Interviewer: The target is a bacterial RiboL-PSP-HEPN domain-containing protein, with this sequence: MEQFDFFGQQLFEEAKYYLENAKLESENAAKAEAFMHASLLLGMSALEAYVNSISEELCKSFNLSIYERSLLSEKQIKINNGSLDLSSSLKMIRLIDRIEFIYCKYSHKAITNEDEWDRSIKQTIDLRNNLVHPKTKIQISYTQVETALNSILNTVNKLFNAVYKQNVPIFNYGLQSIYLE

The starting minibinder is: SSFSDEDLEEIAEKARKLLKELRKMAKEDNDEIAQAQANILERILDVGDKRLYKVAYISVQYLMAQIEYARKRR

Modelled complex:
Amino acid sequence: MEQFDFFGQQLFEEAKYYLENAKLESENAAKAEAFMHASLLLGMSALEAYVNSISEELCKSFNLSIYERSLLSEKQIKINNGSLDLSSSLKMIRLIDRIEFIYCKYSHKAITNEDEWDRSIKQTIDLRNNLVHPKTKIQISYTQVETALNSILNTVNKLFNAVYKQNVPIFNYGLQSIYLE
Amino acid sequence: SSFSDEDLEEIAEKARKLLKELRKMAKEDNDEIAQAQANILERILDVGDKRLYKVAYISVQYLMAQIEYARKRR
Repeated sequence: MEQFDFFGQQLFEEAKYYLENAKLESENAAKAEAFMHASLLLGMSALEAYVNSISEELCKSFNLSIYERSLLSEKQIKINNGSLDLSSSLKMIRLIDRIEFIYCKYSHKAITNEDEWDRSIKQTIDLRNNLVHPKTKIQISYTQVETALNSILNTVNKLFNAVYKQNVPIFNYGLQSIYLE
Repeated sequence: SSFSDEDLEEIAEKARKLLKELRKMAKEDNDEIAQAQANILERILDVGDKRLYKVAYISVQYLMAQIEYARKRR
């Protein structure tokens, strides 16, 4: 099975393709809506795959405390014969907490209210959560999904620059998929 | 690549079979997001537009692979 960074890239390409097709369906609202919902959900799955891939690589580092390893691996800490260790038990960690931790630790910068990328990805996560757990009937516009996918791409690129000191390979393609035509 | 209408209907049937497995995996893991993903991909297939069949099939495959990988990483 291929690495998580490959999954992230592939899922994001498909999210872009769904959005491209939503734009082409101006006369069929049901089709456009289905494409937009799929685009948002697959885009978020791509973000999660990228964060998981980065987290897995960082967990190989000797520089992490047991608490940082627990956060990145999403595993609980246990005490074994007086020593701290990671258990096989999973720990639910919010996606945004993992993103912000990776960014701050590896960029050596604090996040402030002026960090538009962080505000934007929080709004994107909220949009996905409302789609999954609607409190009311939700209507999602093309522009909202376009903004969400750009936010995901920018966030992944922020993490790549923090950790790898380079852009994510797909950054310069923006929201153009490999599948259109 | 381009497919005949019969090939596309076969792909849709394969996608629906994989969606059943994706739902089972999501339920076993109590994964509400994966459950929503399966529901939305089923809606995409139910729209009945053949352009959606290939992408939905690919999407289900990658989502299942993502869950399998997460299960293996412990």

Designer: All structures and binding effects here are computed predictions, not laboratory measurements.

Interviewer: The first candidate is V47P. In the binder's second helix, Val47 rests against the target's Lys31. Is the mutation predicted to favour binding or disfavour it?

Designer: It strongly disfavours it. Pro47 makes no steady contact with the target. Proline also lacks a backbone hydrogen-bond donor, so it probably disturbs the helix.

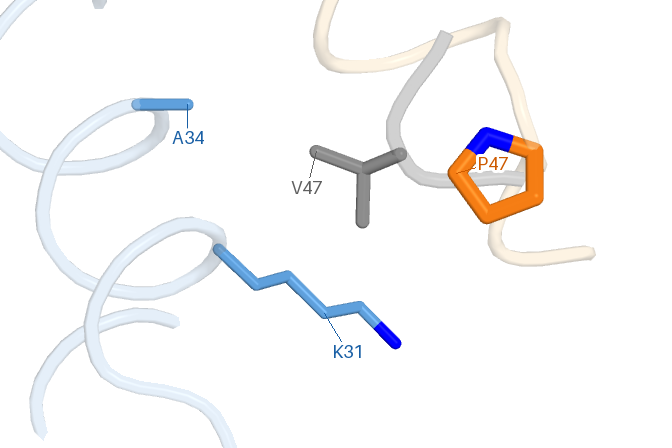
V47P beside target Lys31 and Ala34, with the old side chain gray, the new one orange and target residues blue. The close-ups each come from a single predicted structure, whose polar contacts are dashed; the description keeps to bonds found in a majority of the models.

Interviewer: Ser59, in the binder's third helix, hydrogen-bonds to target Glu14 and Tyr18. Does S59I weaken or strengthen the modelled association?

Designer: It weakens it. Ile59 touches target Leu42 but cannot replace those bonds. The binder shifts, losing contact with target Arg128 and His133. A small polar side chain seems to fit better.

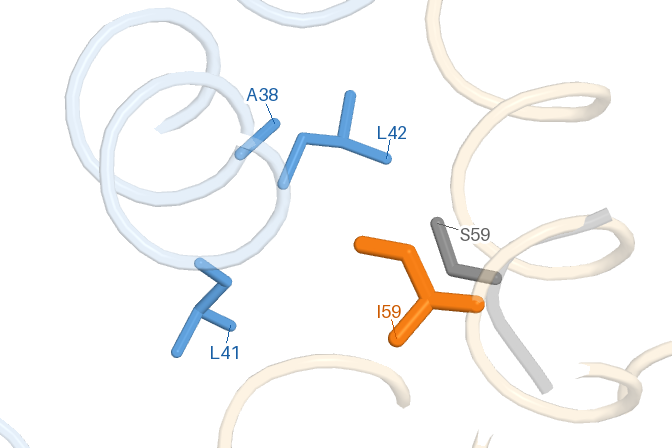
S59I with target Ala38, Leu41 and Leu42, the old binder laid onto the new pose.

Interviewer: The binder's Arg43, in helix two, forms a salt bridge with target Glu33. Does R43E make the predicted association less stable?

Designer: Yes, less stable. The bridge disappears and Glu43 only grazes target Ala34. The reversed charge is probably unwelcome near that glutamate.

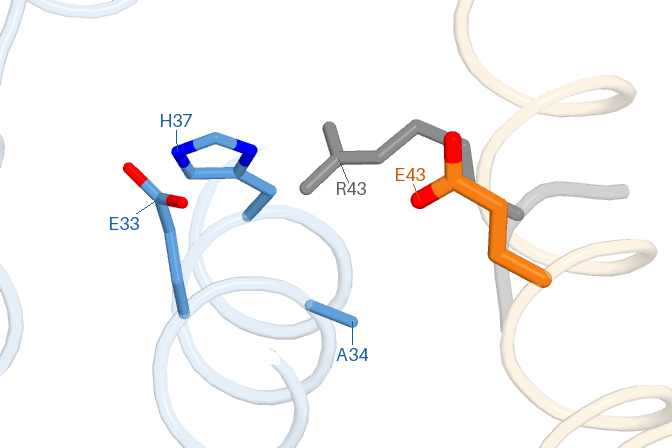
R43E with target Glu33, Ala34 and His37.

Interviewer: Ala36, in the same helix, lightly brushes target Leu41 and Val132. Is A36G expected to be deleterious to binding?

Designer: Yes, deleterious. Glycine brushes the same residues, but binder Glu32 loses target His133, and binder Ile44 loses target Tyr18. Glycine's flexibility may loosen the helix that positions them.

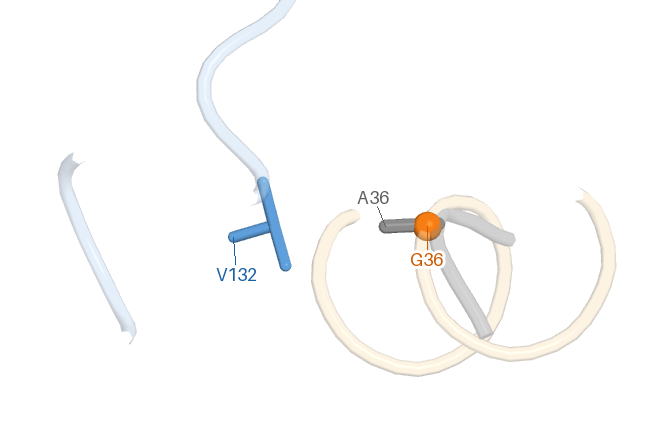
A36G beside target Val132.

Interviewer: Glu32, also in helix two, lies against the target's His133 and hydrogen-bonds to it. Claim: the E32M variant and the running best are predicted to bind about equally. True or false?

Designer: False; the variant binds worse in the model. Methionine still touches the histidine, but the hydrogen bond goes, suggesting that nonpolar contact alone is insufficient.

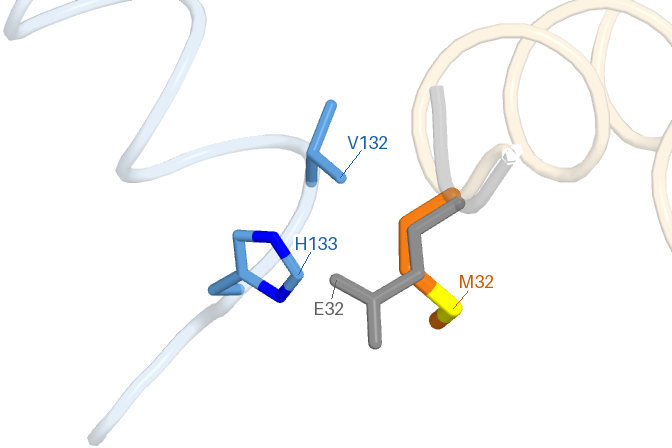
E32M with target Val132 and His133.

Interviewer: The binder's Ile44, in helix two, nestles against target Tyr18 and Ala34. Does I44E favour or disfavour predicted binding?

Designer: It disfavours it heavily. Glu44 keeps only the alanine contact, and binder Ser59 loses its bond to target Tyr18. Burying a charge in this largely nonpolar patch is probably costly.

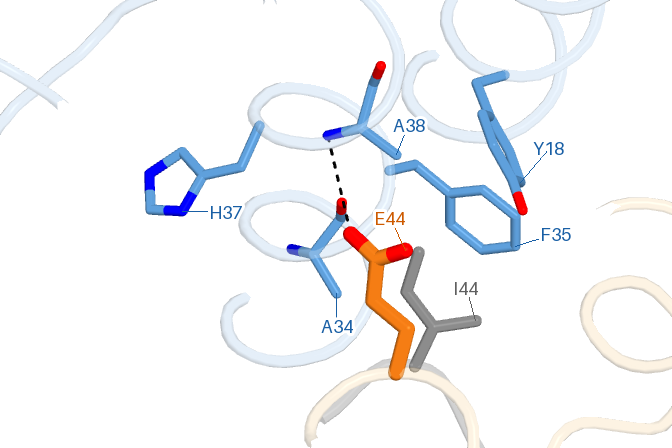
I44E among target Tyr18, Ala34, Phe35, His37 and Ala38.

Interviewer: In helix three, Tyr69 contacts target Phe4 and Glu56, hydrogen-bonding to the latter. Is Y69N expected to weaken or strengthen the association?

Designer: To weaken it. Asn69 just skims target Phe7. It appears too short to replace either the ring's packing or the hydroxyl's bond.

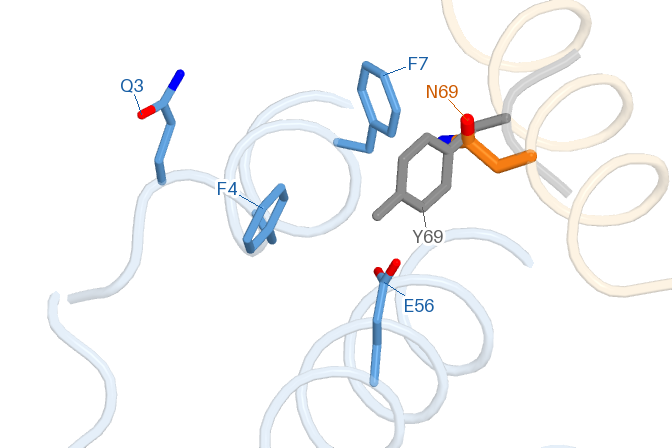
Y69N with target Gln3, Phe4, Phe7 and Glu56.

Interviewer: Back to the binder's Ile44, against target Tyr18 and Ala34. Does I44Y make the computed association less stable?

Designer: Yes, much less stable. The variant has no reliable docked arrangement, so its contacts can't explain the result. Tyrosine may simply be too bulky.

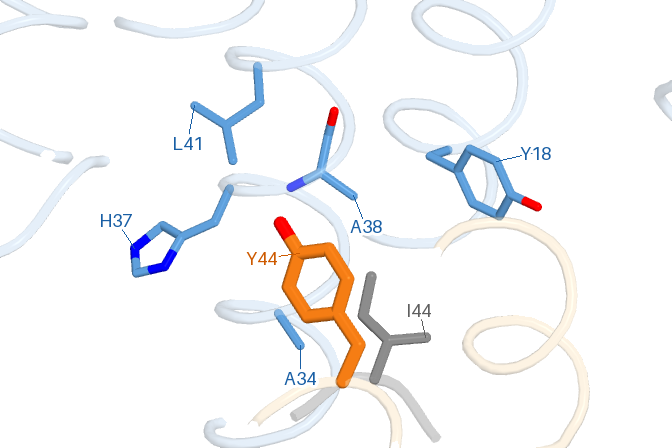
I44Y among target Tyr18, Ala34, His37, Ala38 and Leu41.

Interviewer: The next candidate, E32K, replaces the glutamate bonded to target His133. Is it deleterious to predicted binding?

Designer: Yes, it is. Like methionine, lysine touches the histidine without a hydrogen bond. That suggests the position needs an acceptor, such as a carboxylate.

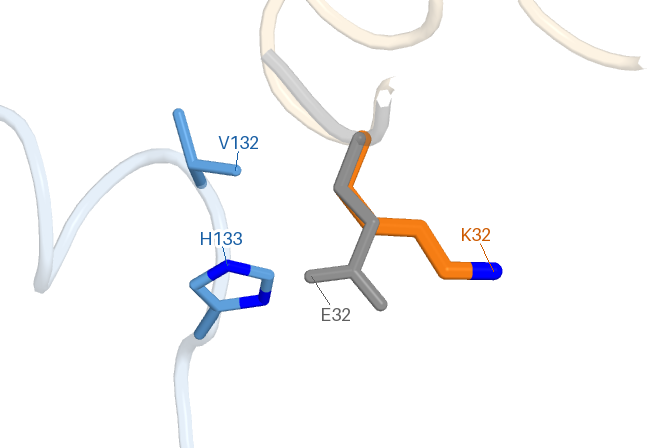
E32K with target Val132 and His133.

Interviewer: Ala56, in helix three, makes a backbone hydrogen bond to target Tyr18. Claim: A56E leaves modelled binding about the same. True or false?

Designer: False; it is predicted to be far worse, and the binder's placement becomes uncertain. With the backbone so close to the target, there may be no room for a longer, charged side chain.

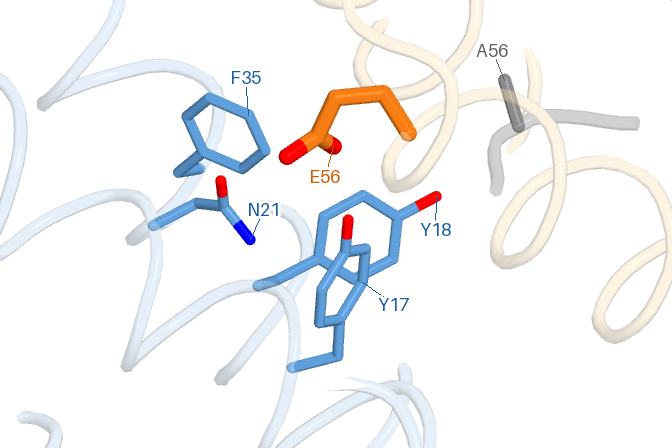
A56E with target Tyr17, Tyr18, Asn21 and Phe35, the variant laid onto the earlier design's pose.

Interviewer: Ile40, in helix two, sits against target His37, Ala38 and Leu41. Is I40L predicted to favour binding or disfavour it?

Designer: It disfavours it. Leucine trades target Ala38 for Leu131, while binder Glu32 loses target His133 and binder Ile44 loses target Tyr18. The two side chains are equal in size, so the branching pattern probably matters.

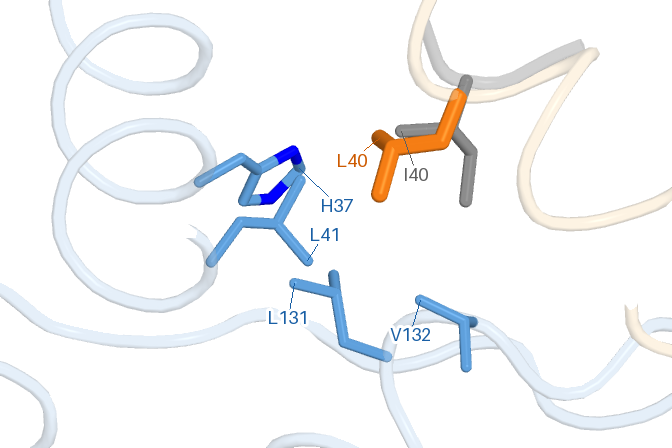
I40L with target His37, Leu41, Leu131 and Val132, the old binder laid onto the new pose.

Interviewer: Consider binder Glu32 again, with its hydrogen bond to target His133. Does E32D weaken or strengthen the predicted association?

Designer: It strengthens it, making this the running best. Aspartate keeps both the contact and the bond. A shorter, less flexible acid may be easier to hold in place, though the contacts don't explain the gain.

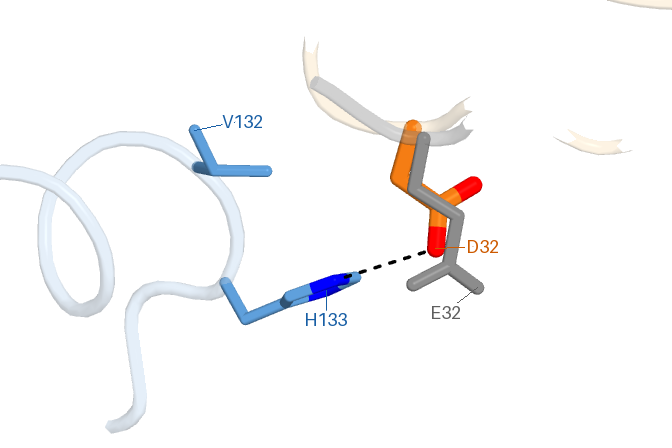
E32D with target Val132 and His133.

Interviewer: In that design, binder Ile44 touches target Ala34, Phe35 and Ala38. Does I44M make the modelled association less stable?

Designer: Yes, far less stable, with no dependable placement for the binder. Methionine is hydrophobic too, so taken with glutamate and tyrosine, this suggests the site needs isoleucine's compact, branched shape.

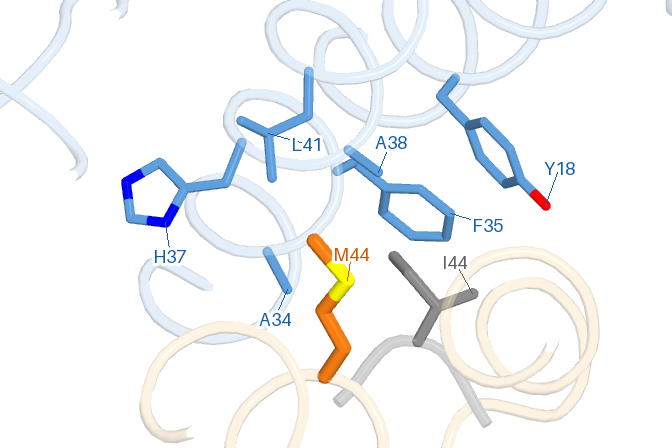
I44M among target Tyr18, Ala34, Phe35, His37, Ala38 and Leu41.

Interviewer: Tyr62, in helix three, lies across target Phe6, Phe7, Gln10 and Leu11. Is Y62T expected to be deleterious to binding?

Designer: No; it is advantageous, and joins E32D in the running best. Threonine gives up Phe6 but keeps the others, and binder Ile40 gains target Ala34. Perhaps the smaller side chain lets the helices settle more comfortably.

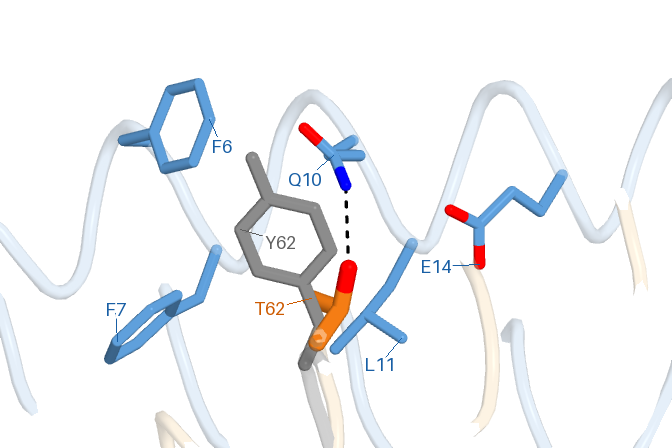
Y62T with target Phe6, Phe7, Gln10, Leu11 and Glu14.

Interviewer: Val55, in the same helix, touches target Glu14, Tyr17 and Tyr18. Claim: the V55F variant and the running best bind about equally in the predictions. True or false?

Designer: False; predicted binding is worse. The ring keeps target Tyr17 and reaches Tyr179, but abandons Glu14 and Tyr18. It seems too large for the space valine fills.

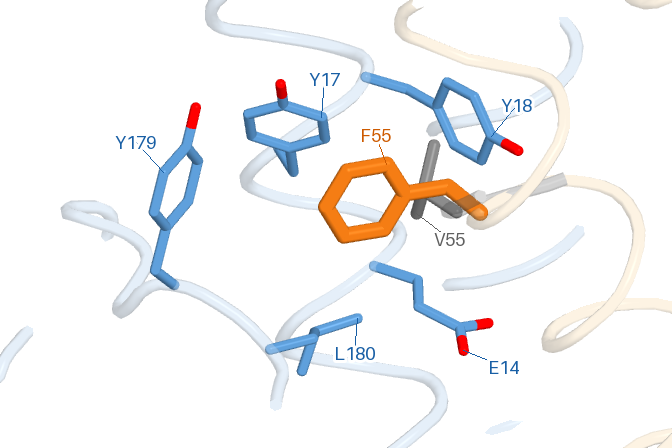
V55F with target Glu14, Tyr17, Tyr18, Tyr179 and Leu180.

Interviewer: Binder Ile40 now touches target Ala34, His37, Ala38 and Leu41. In this setting, does I40L favour or disfavour computed binding?

Designer: It disfavours it, this time severely. Leucine loses both alanines, and binder Asp32 loses its bond to target His133. Again, isoleucine's shape appears to seat this helix better.

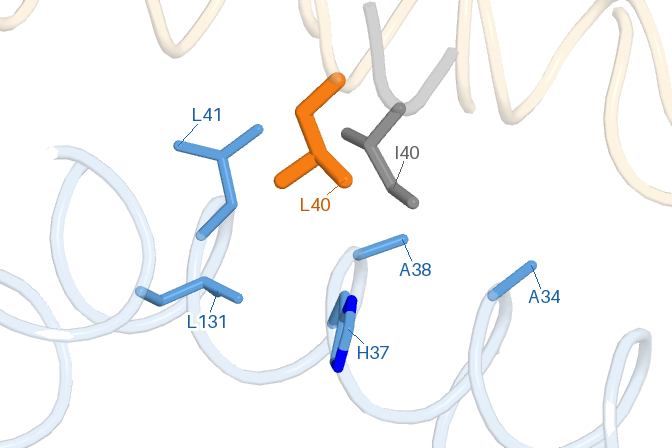
I40L with target Ala34, His37, Ala38, Leu41 and Leu131.

Interviewer: Leu52, in helix three, meets target Tyr17, Asn21 and Phe35. Is L52M predicted to weaken or strengthen the association?

Designer: To strengthen it, so the mutation is carried forward. Methionine keeps those partners and adds target Tyr18, probably because its flexible chain adapts to the aromatic rings. Binder Ile44 also regains target Tyr18, and binder Thr62 hydrogen-bonds to target Glu14.

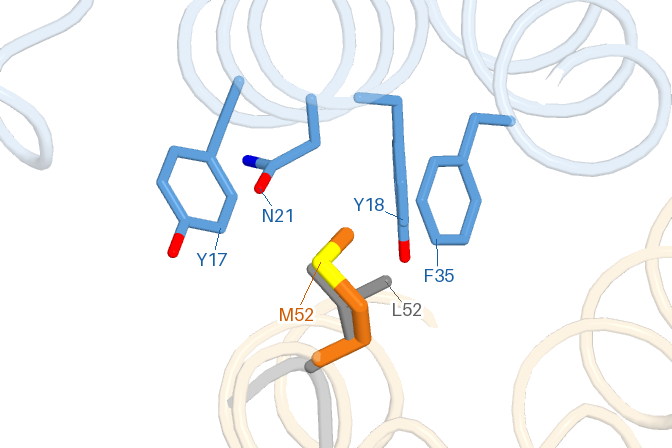
L52M among target Tyr17, Tyr18, Asn21 and Phe35.

Interviewer: Ile58, also in helix three, leans on target Gln10. Does I58H make the predicted association less stable?

Designer: No, stability is about the same, and the running best stands. His58 instead touches and hydrogen-bonds to target Tyr179, while binder Thr62 loses its bond to target Glu14. The changes may cancel out.

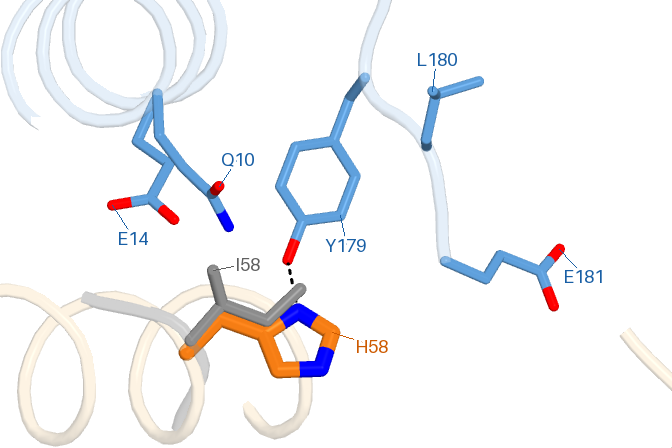
I58H with target Gln10, Glu14, Tyr179, Leu180 and Glu181.

Interviewer: Which design is best overall?

Designer: The one combining E32D, Y62T and L52M. Its interface is modelled with confidence, and it is predicted to bind far better than the start. Its sequence is: SSFSDEDLEEIAEKARKLLKELRKMAKEDNDDIAQAQANILERILDVGDKRMYKVAYISVQTLMAQIEYARKRR

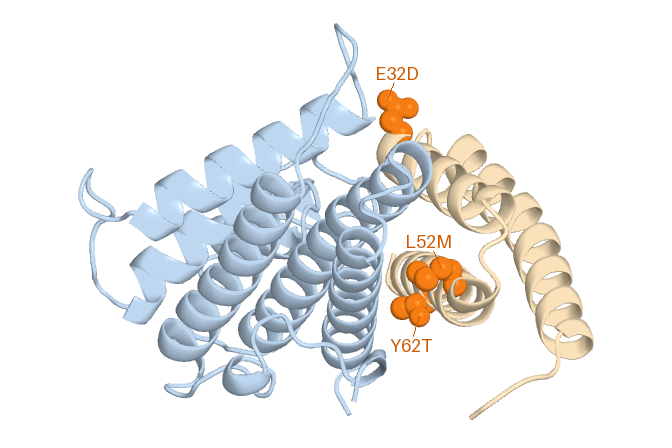
The final complex, with the target pale blue, the binder pale orange and the side chains that differ from the start as orange spheres.

Interviewer: What does this target want from a binder?

Designer: The predictions favour two intact helices with closely fitted side chains. On the binder's second helix, that means isoleucine at 40 and 44, against the target's surface from Ala34 to Leu41, and arginine at 43 facing target Glu33. Position 32 prefers a short acid beside target His133, although that hydrogen bond is absent from the final model.

On the third helix, they favour flexible Met52 among the target's aromatics, compact Val55 and Ala56 near target Tyr18, and small hydroxyl-bearing Ser59 and Thr62 by target Glu14. Binder Tyr69 supplies a ring against target Phe4, while position 58 appears more tolerant.

They argue against glycine at 36, proline at 47, acids at 43, 44 or 56, and extra bulk at 44, 55 or 59. Even conservative hydrophobic swaps at 40 and 44 are predicted to cost binding.